# Designing a minibinder against bacterial glutathione peroxidase

The target is a bacterial glutathione peroxidase: MYDIPLTTLDDEPTSLAAFKGKAILLVNTASQCGLTPQYSGLARLQFTYAERGFTVIGVPCDQFGGQEPGTAEDIQTFCAAGFGVTFPLLEKSEVNGEGRHPLYRELVQTPDAEGEAGDIRWNFEKFLISPTGEVVGRFRPRTEPESPEVIAAIEAHLPS

The starting minibinder is: NPDSMTLEEVIEQFIRSVRLTIAAGRRALEENRRAGGPDSEERARRILVRVARLLLLDIVAFIVSLRNYERDLEEEREERRRRQ

Computed backbone of the complex, before any changes:
């Protein structure tokens, strides 16, 4: 997982290895989704936990209702207009289908709390990755970033 | 759109989000006050700037929710015209 090539929203090569030793909440995002208020919740998680070895990583995705139609520049403009998105964003990527990013080919094998693995269901599906690179939680789109189950999972997997 | 919201829900979600941002800021400032030390004032200033940026994001999320509400309303009007 850490070795899968990634690209940031501003076109810099990276990988999850750049975040090794941190708990990661990885989330497919859309700026025009009815769940877009979750950006605020994600930003508050970053605010609360960043100094305790945690980061959110956003993956912009246009596969659900066409709600992230913009280019990388448009998405950067959304973030740069002082919106307080302080967590890293990756380049716009596919999360389902034959063009699925290799990262998501691995992630979708993780079962949720109901025991169900499989495709991403909508915008703002969340994966918690431990400081050692293991996927330790999967939270479906309607689970709020600051819900008790997400907070408990983050607290349980923060590095010591 | 499976996530459509009423106007009241849009407003309540915004109010809740702002309240959560303020609460997070207050907790951070209180923890900073208890920690003390020579850098306490600089840390407090950085916290306040970060809270202000979170509040801006709350406002942007509210604007997006209002646009979605207006779009859903217009789609509803178009659908009604087609049925008549």

All structures and binding outcomes here come from computation, and none has been measured.

## The two binder helices

What do R53Q and N68M do, when binder Arg53 only grazes target Gly82, Phe83 and Gly84, and Asn68 grazes target Gln32 and Cys33? Computed binding goes up, and this mutant becomes the running best. Gln53 rests against target Phe83 and Met68 against Gln32 and Cys33, while binder Asp3 trades its hydrogen bond to target Trp122 for bonds to Gly34 and Gln67. Closer packing may help, though neither edit can be credited alone.

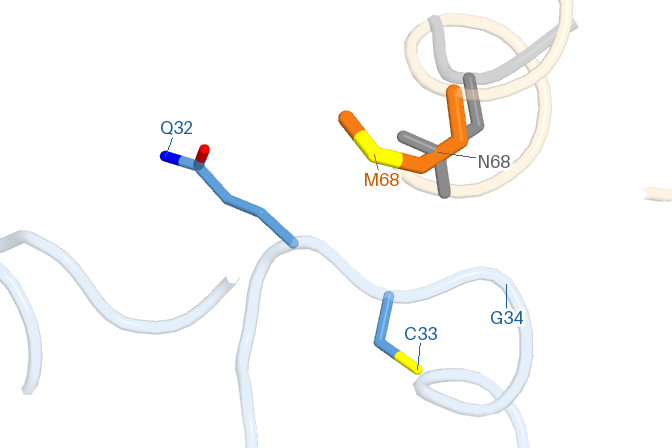
N68M is shown beside target Gln32, Cys33 and Gly34, with the old side chain gray, the new one orange and target residues blue. Only one of the repeated predictions is pictured each time, with dashes for its possible hydrogen bonds; the text counts only contacts that most of the models share.

Binder Thr21 hydrogen-bonds to target Arg44, and Leu56 leans on target Phe83, so what follows from T21S and L56V? Computed binding holds about level, and the running best stays. Ser21 keeps the bond, probably because it retains a hydroxyl, and Val56 meets target Gly82 instead.

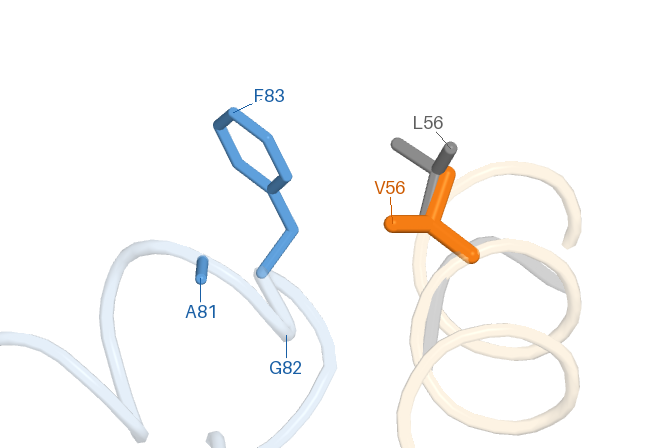
L56V is shown with target Ala81, Gly82 and Phe83.

How about M5R, S17N and R50M, at binder positions that respectively brush target Gly34, hydrogen-bond to Arg44 and lie against Phe47? Computed binding hardly moves, and the edits are dropped. Arg5 bonds to the target's Gly34 backbone, Asn17 keeps the Arg44 bonds, and Met50 still covers Phe47. The replacements seem to do much the same jobs.

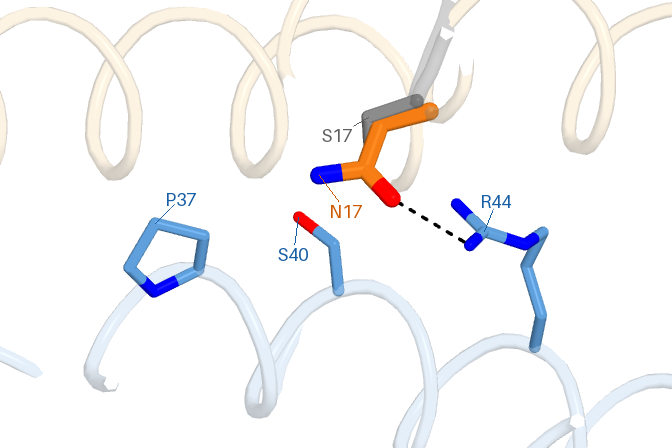
S17N appears with target Pro37, Ser40 and Arg44.

Binder loop residue Asp3 bonds to target Gly34 and Gln67, while Leu20 and Gln53 rest on target Arg44 and Phe83. What happens with D3E, L20I and Q53I? Computed binding goes down sharply. No reliable bound arrangement emerges, so contacts cannot explain the loss.

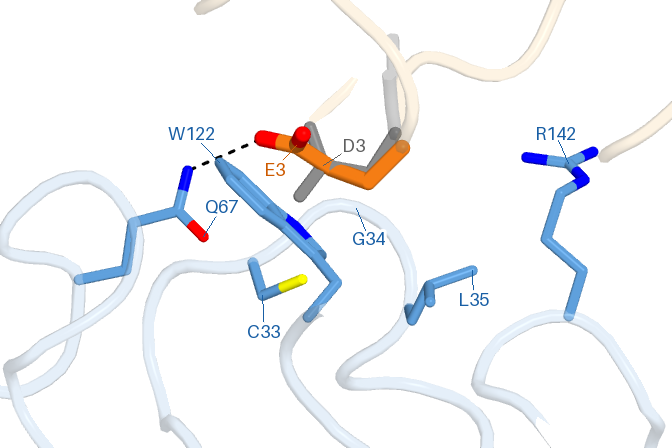
D3E is shown among target Gly34, Gln67 and Trp122.

What comes of L20A, Q53L and V60A, where the binder touches target Arg44, Phe83, and the pair Phe78 and Gly82, respectively? Computed binding is about unchanged, so the running best stands. Ala20 and Leu53 keep their partners, while Ala60 loses steady contact, suggesting that Val60's packing is dispensable.

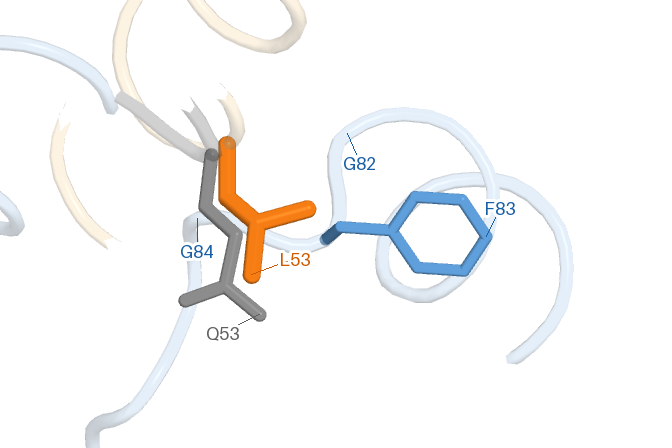
Q53L appears beside target Gly82, Phe83 and Gly84.

Binder Asn1 skims target Gln67 and Trp122, Gln13 meets target Pro37, and Gln53 meets target Phe83. Do N1Q, Q13M and Q53S change anything? This mutant leaves computed binding roughly steady and is set aside. Met13 and Ser53 keep the same partners, so position 53 apparently needs little bulk.

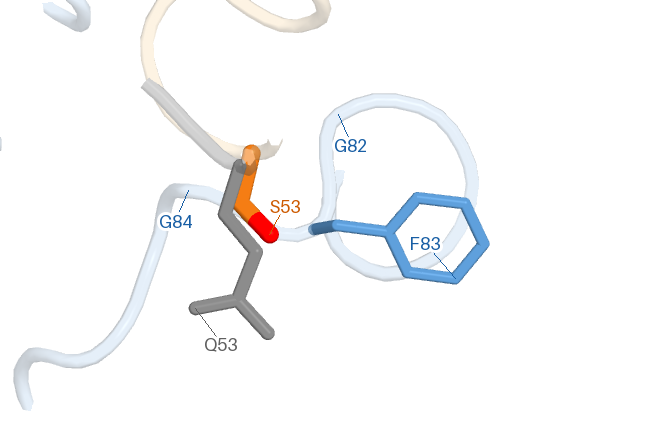
Q53S is drawn with target Gly82, Phe83 and Gly84.

On the binder's second helix, Leu54 nestles against target Ala43, Arg44 and Phe47, and Ala61 against target Pro37. How do L54F and A61E fare? Computed binding goes far down. Phe54 keeps its neighbors and Glu61 reaches target Leu35, Thr36 and Ser40, but the binder shifts and its loop loses bonds to target Gly34 and Arg142. The larger side chains may not fit the original arrangement.

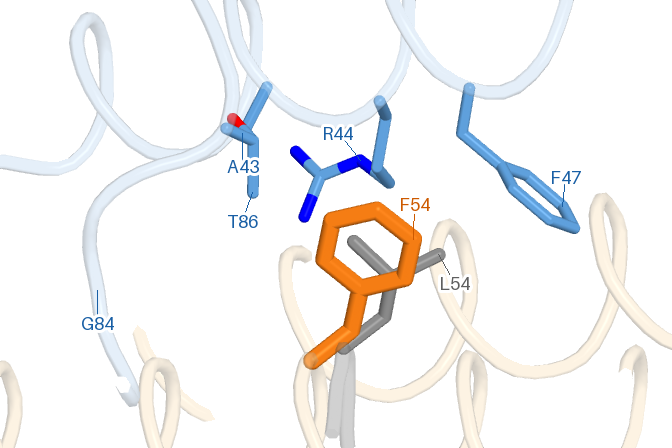
L54F is shown with target Ala43, Arg44 and Phe47.

What about R50Q, V60T and S65G, when binder Arg50 lies on target Phe47, Val60 on target Phe78 and Gly82, and Ser65 just reaches target Gly34 and Pro37? Computed binding goes up, making this the running best. Gln50 stays on Phe47, while Thr60 and Gly65 make only faint contact. Binder Ser4, Gln13 and Ser17 gain hydrogen bonds to target Arg142, Glu144 and Ser40, respectively, although Ser17 loses one to target Arg44 and binder Asp58 loses one to Ser40. The benefit may therefore be indirect.

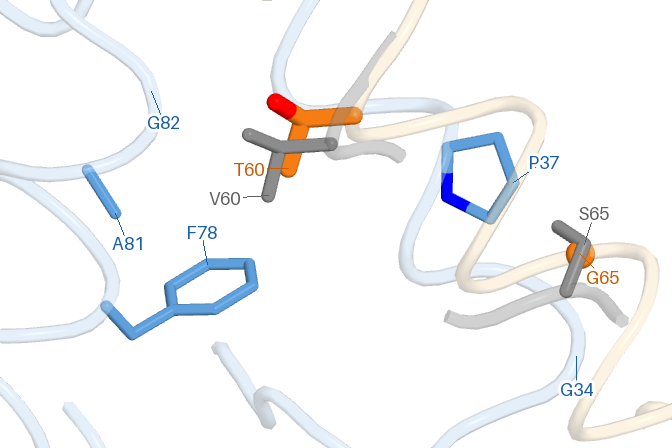
V60T and S65G appear with target Gly34, Pro37, Phe78 and Gly82.

With binder Gln53 on target Phe83 and Val64 on target Thr36, what do Q53V and V64E bring? Computed binding goes down steeply. The binder shifts, Val53 merely grazes target Thr86, Glu64 has no stable partner, and loop bonds break. A charge may be costly where nonpolar Val64 sat, though valine's poor fit to helices could also matter at 53.

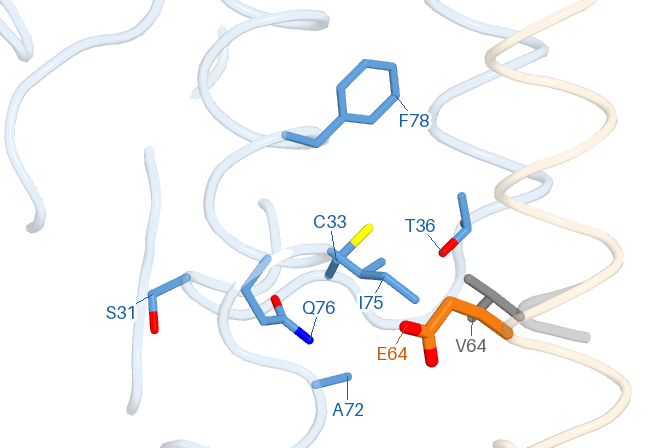
V64E is shown near target Cys33, Thr36 and Phe78.

Binder Val51 brushes target Phe47, Leu57 contacts target Ser40 and Gly82, and Ala61 contacts target Pro37. Where do V51W, L57H and A61I lead? Computed binding goes down by a wide margin. Trp51 lies on Phe47, His57 moves to target Tyr39, and Ile61 adds target Tyr39 and Phe78, yet binder Pro2 loses target Trp122 and Arg142. Added bulk along the helix plausibly unseats the loop.

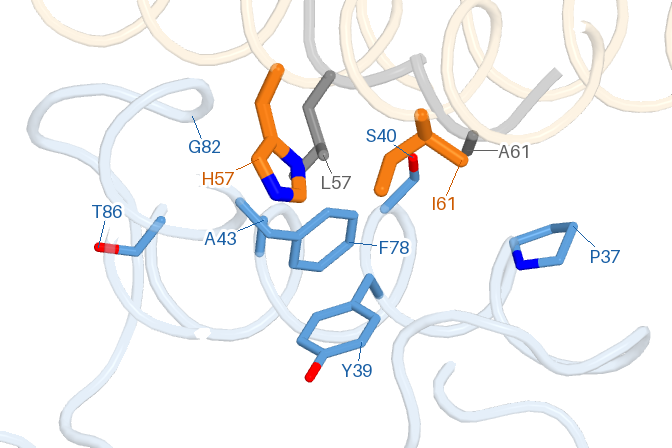
L57H and A61I are drawn with target Pro37, Tyr39, Ser40 and Phe78.

## Around target Arg44 and Phe47

What happens under T21V and G25A, given that binder Thr21 hydrogen-bonds to target Arg44 and Gly25 skims target Phe47? This mutant sends computed binding far down. Val21 touches Arg44 without bonding, and Ala25 makes no lasting contact. Since serine is tolerated at 21, the missing hydroxyl is a likely cause, though G25A may contribute.

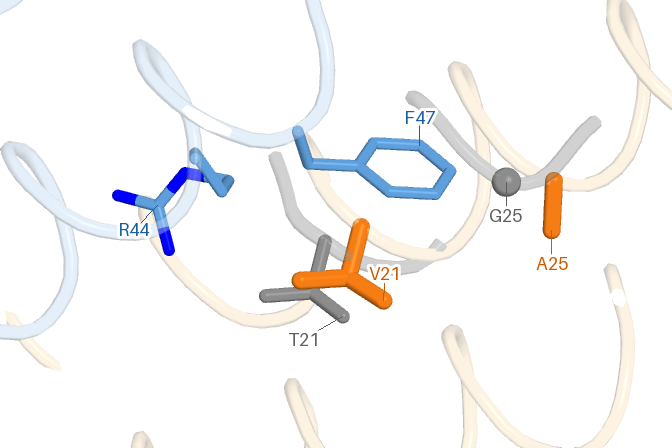
T21V and G25A appear beside target Arg44 and Phe47.

Binder Gln50 rests on target Phe47, Val51 grazes it, and Asp58 forms a salt bridge with target Arg44. How do Q50R, V51D and D58E turn out? Computed binding goes down heavily. Arg50 and Glu58 preserve those interactions, but Asp51 has no steady partner, and binder Ala24 and Ala28 leave Phe47. Arg50 was present in an earlier running best, so suspicion falls on the acid near the aromatic ring or the longer side chain at 58.

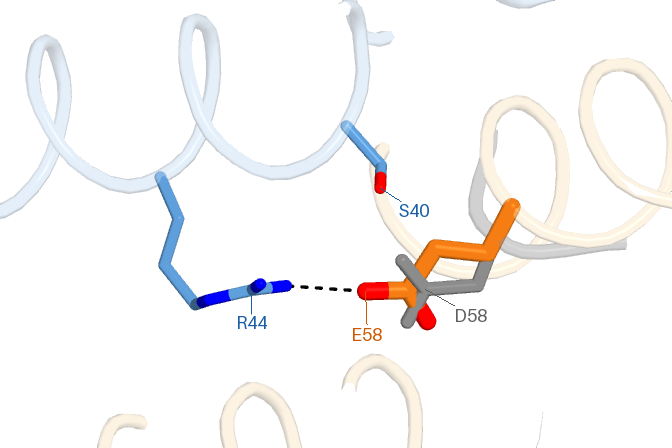
D58E is shown with target Ser40 and Arg44.

## The N-terminal loop and the helix faces

Binder Asp3 fits against target Cys33, Gly34, Leu35 and Trp122, bonding to Gln67 and the Gly34 backbone. Binder Met5 also touches Gly34, and Ala28 touches target Phe47. What do D3A, M5S and A28K do? Computed binding goes down. Ala3 loses both bonds and Ser5 loses steady contact, which Lys28's new bond to the Phe47 backbone apparently cannot offset.

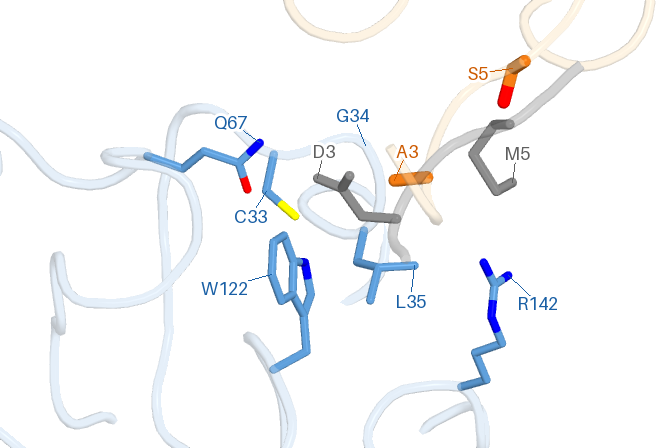
D3A and M5S appear among target Gly34, Leu35, Gln67 and Trp122.

What if that same Asp3 network and Ala28's contact with target Phe47 meet D3F and A28R instead? Again computed binding goes down. Phe3 lies against target Leu35, Trp122 and Arg142, and Arg28 adds a bond to the Phe47 backbone and a salt bridge to target Glu51. Aromatic packing seems a poor substitute for aspartate's hydrogen bonds, although both this mutant and the preceding one also put a positive charge at 28.

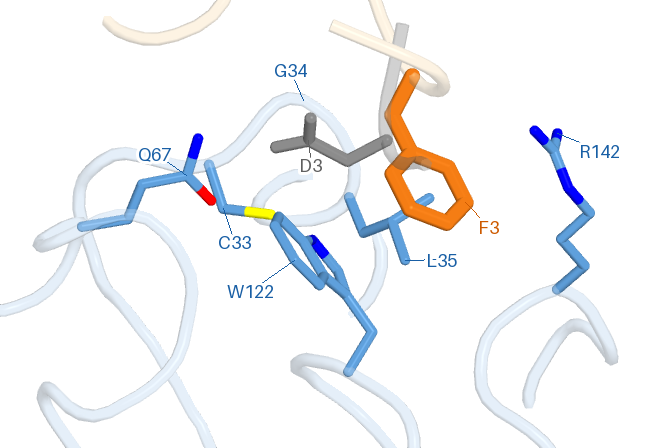
D3F is drawn with target Leu35, Trp122 and Arg142.

How does L54F, at the binder's contact with target Ala43, Arg44 and Phe47, combine with D58N at its salt bridge to Arg44? The pair takes computed binding down. Phe54 keeps the same neighbors, and neutral Asn58 offers only a hydrogen bond. Lost charge pairing is one plausible reason, and crowding by Phe54 another.

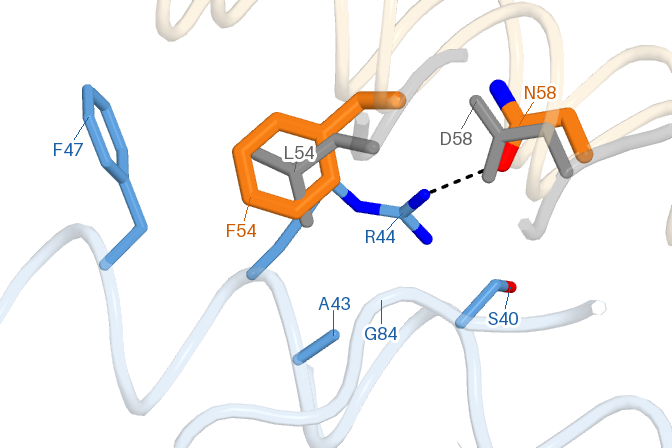
L54F and D58N are shown with target Ala43, Arg44 and Phe47.

Binder Pro2 sits on target Trp122 and bonds through its backbone to target Arg142, while Val64 sits on target Thr36. What results from P2D and V64L? Computed binding goes down a long way. Asp2 keeps the bond but loses Trp122, Leu64 makes only glancing contacts, and binder Ser4 releases Arg142. Losing proline's ring against tryptophan, valine's compact fit, or both could be responsible.

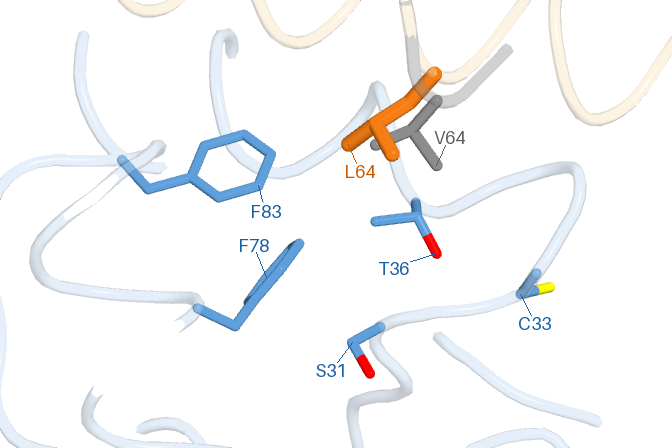
V64L appears with target Ser31, Thr36 and Phe78.

And what of D3Y and Q53E, where binder Asp3 bonds to target Gly34 and Gln67, and Gln53 lies on target Phe83? Computed binding goes down. Tyr3 touches target Leu35, Trp122, Pro141 and Arg142 without those bonds, and Glu53 loses steady contact. This again suggests that a ring cannot replace the aspartate, though an acid may also suit Phe83 poorly.

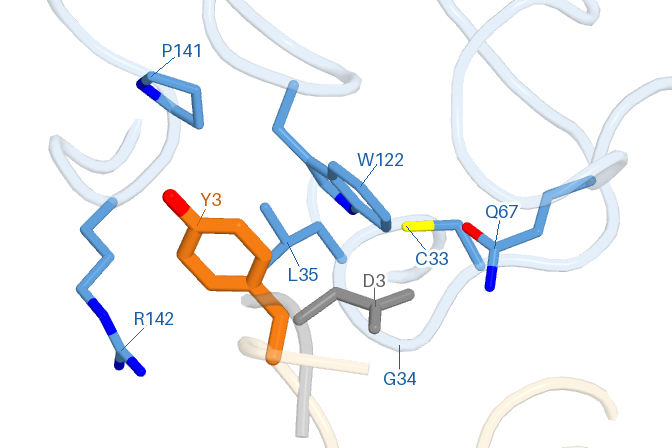
D3Y is shown among target Leu35, Trp122, Pro141 and Arg142.

## The whole interface

The best design overall carries R53Q and N68M together with R50Q, V60T and S65G, and is predicted to bind better than the start: NPDSMTLEEVIEQFIRSVRLTIAAGRRALEENRRAGGPDSEERARRILVQVAQLLLLDITAFIVGLRMYERDLEEEREERRRRQ

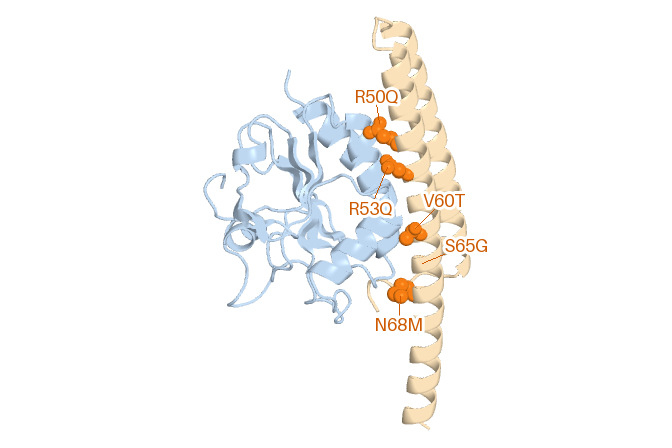
The final complex shows the target in pale blue and the binder in pale orange, with side chains that differ from the start as orange spheres.

Every mutant combines edits, so preferences at single positions are inferences. In the binder loop, the predictions favor Pro2 against target Trp122 and a short hydrogen-bond acceptor, Asp3, facing target Gly34 and Gln67. Around target Arg44, they favor a hydroxyl at binder position 21 and an aspartate at 58.

Along the binder's second helix, they favor modest nonpolar side chains: Leu54 by target Phe47, Leu57 by Ser40 and Gly82, Ala61 by Pro37, Val64 by Thr36 and Met68 by Gln32 and Cys33. Binder positions 13, 20, 50, 56 and 60 allow some variation, and 53 accepts glutamine, leucine or serine.

The predictions argue against extra bulk at binder positions 54 and 61, acids at 51 and 64, and new helix contacts gained at the expense of the loop's hydrogen bonds.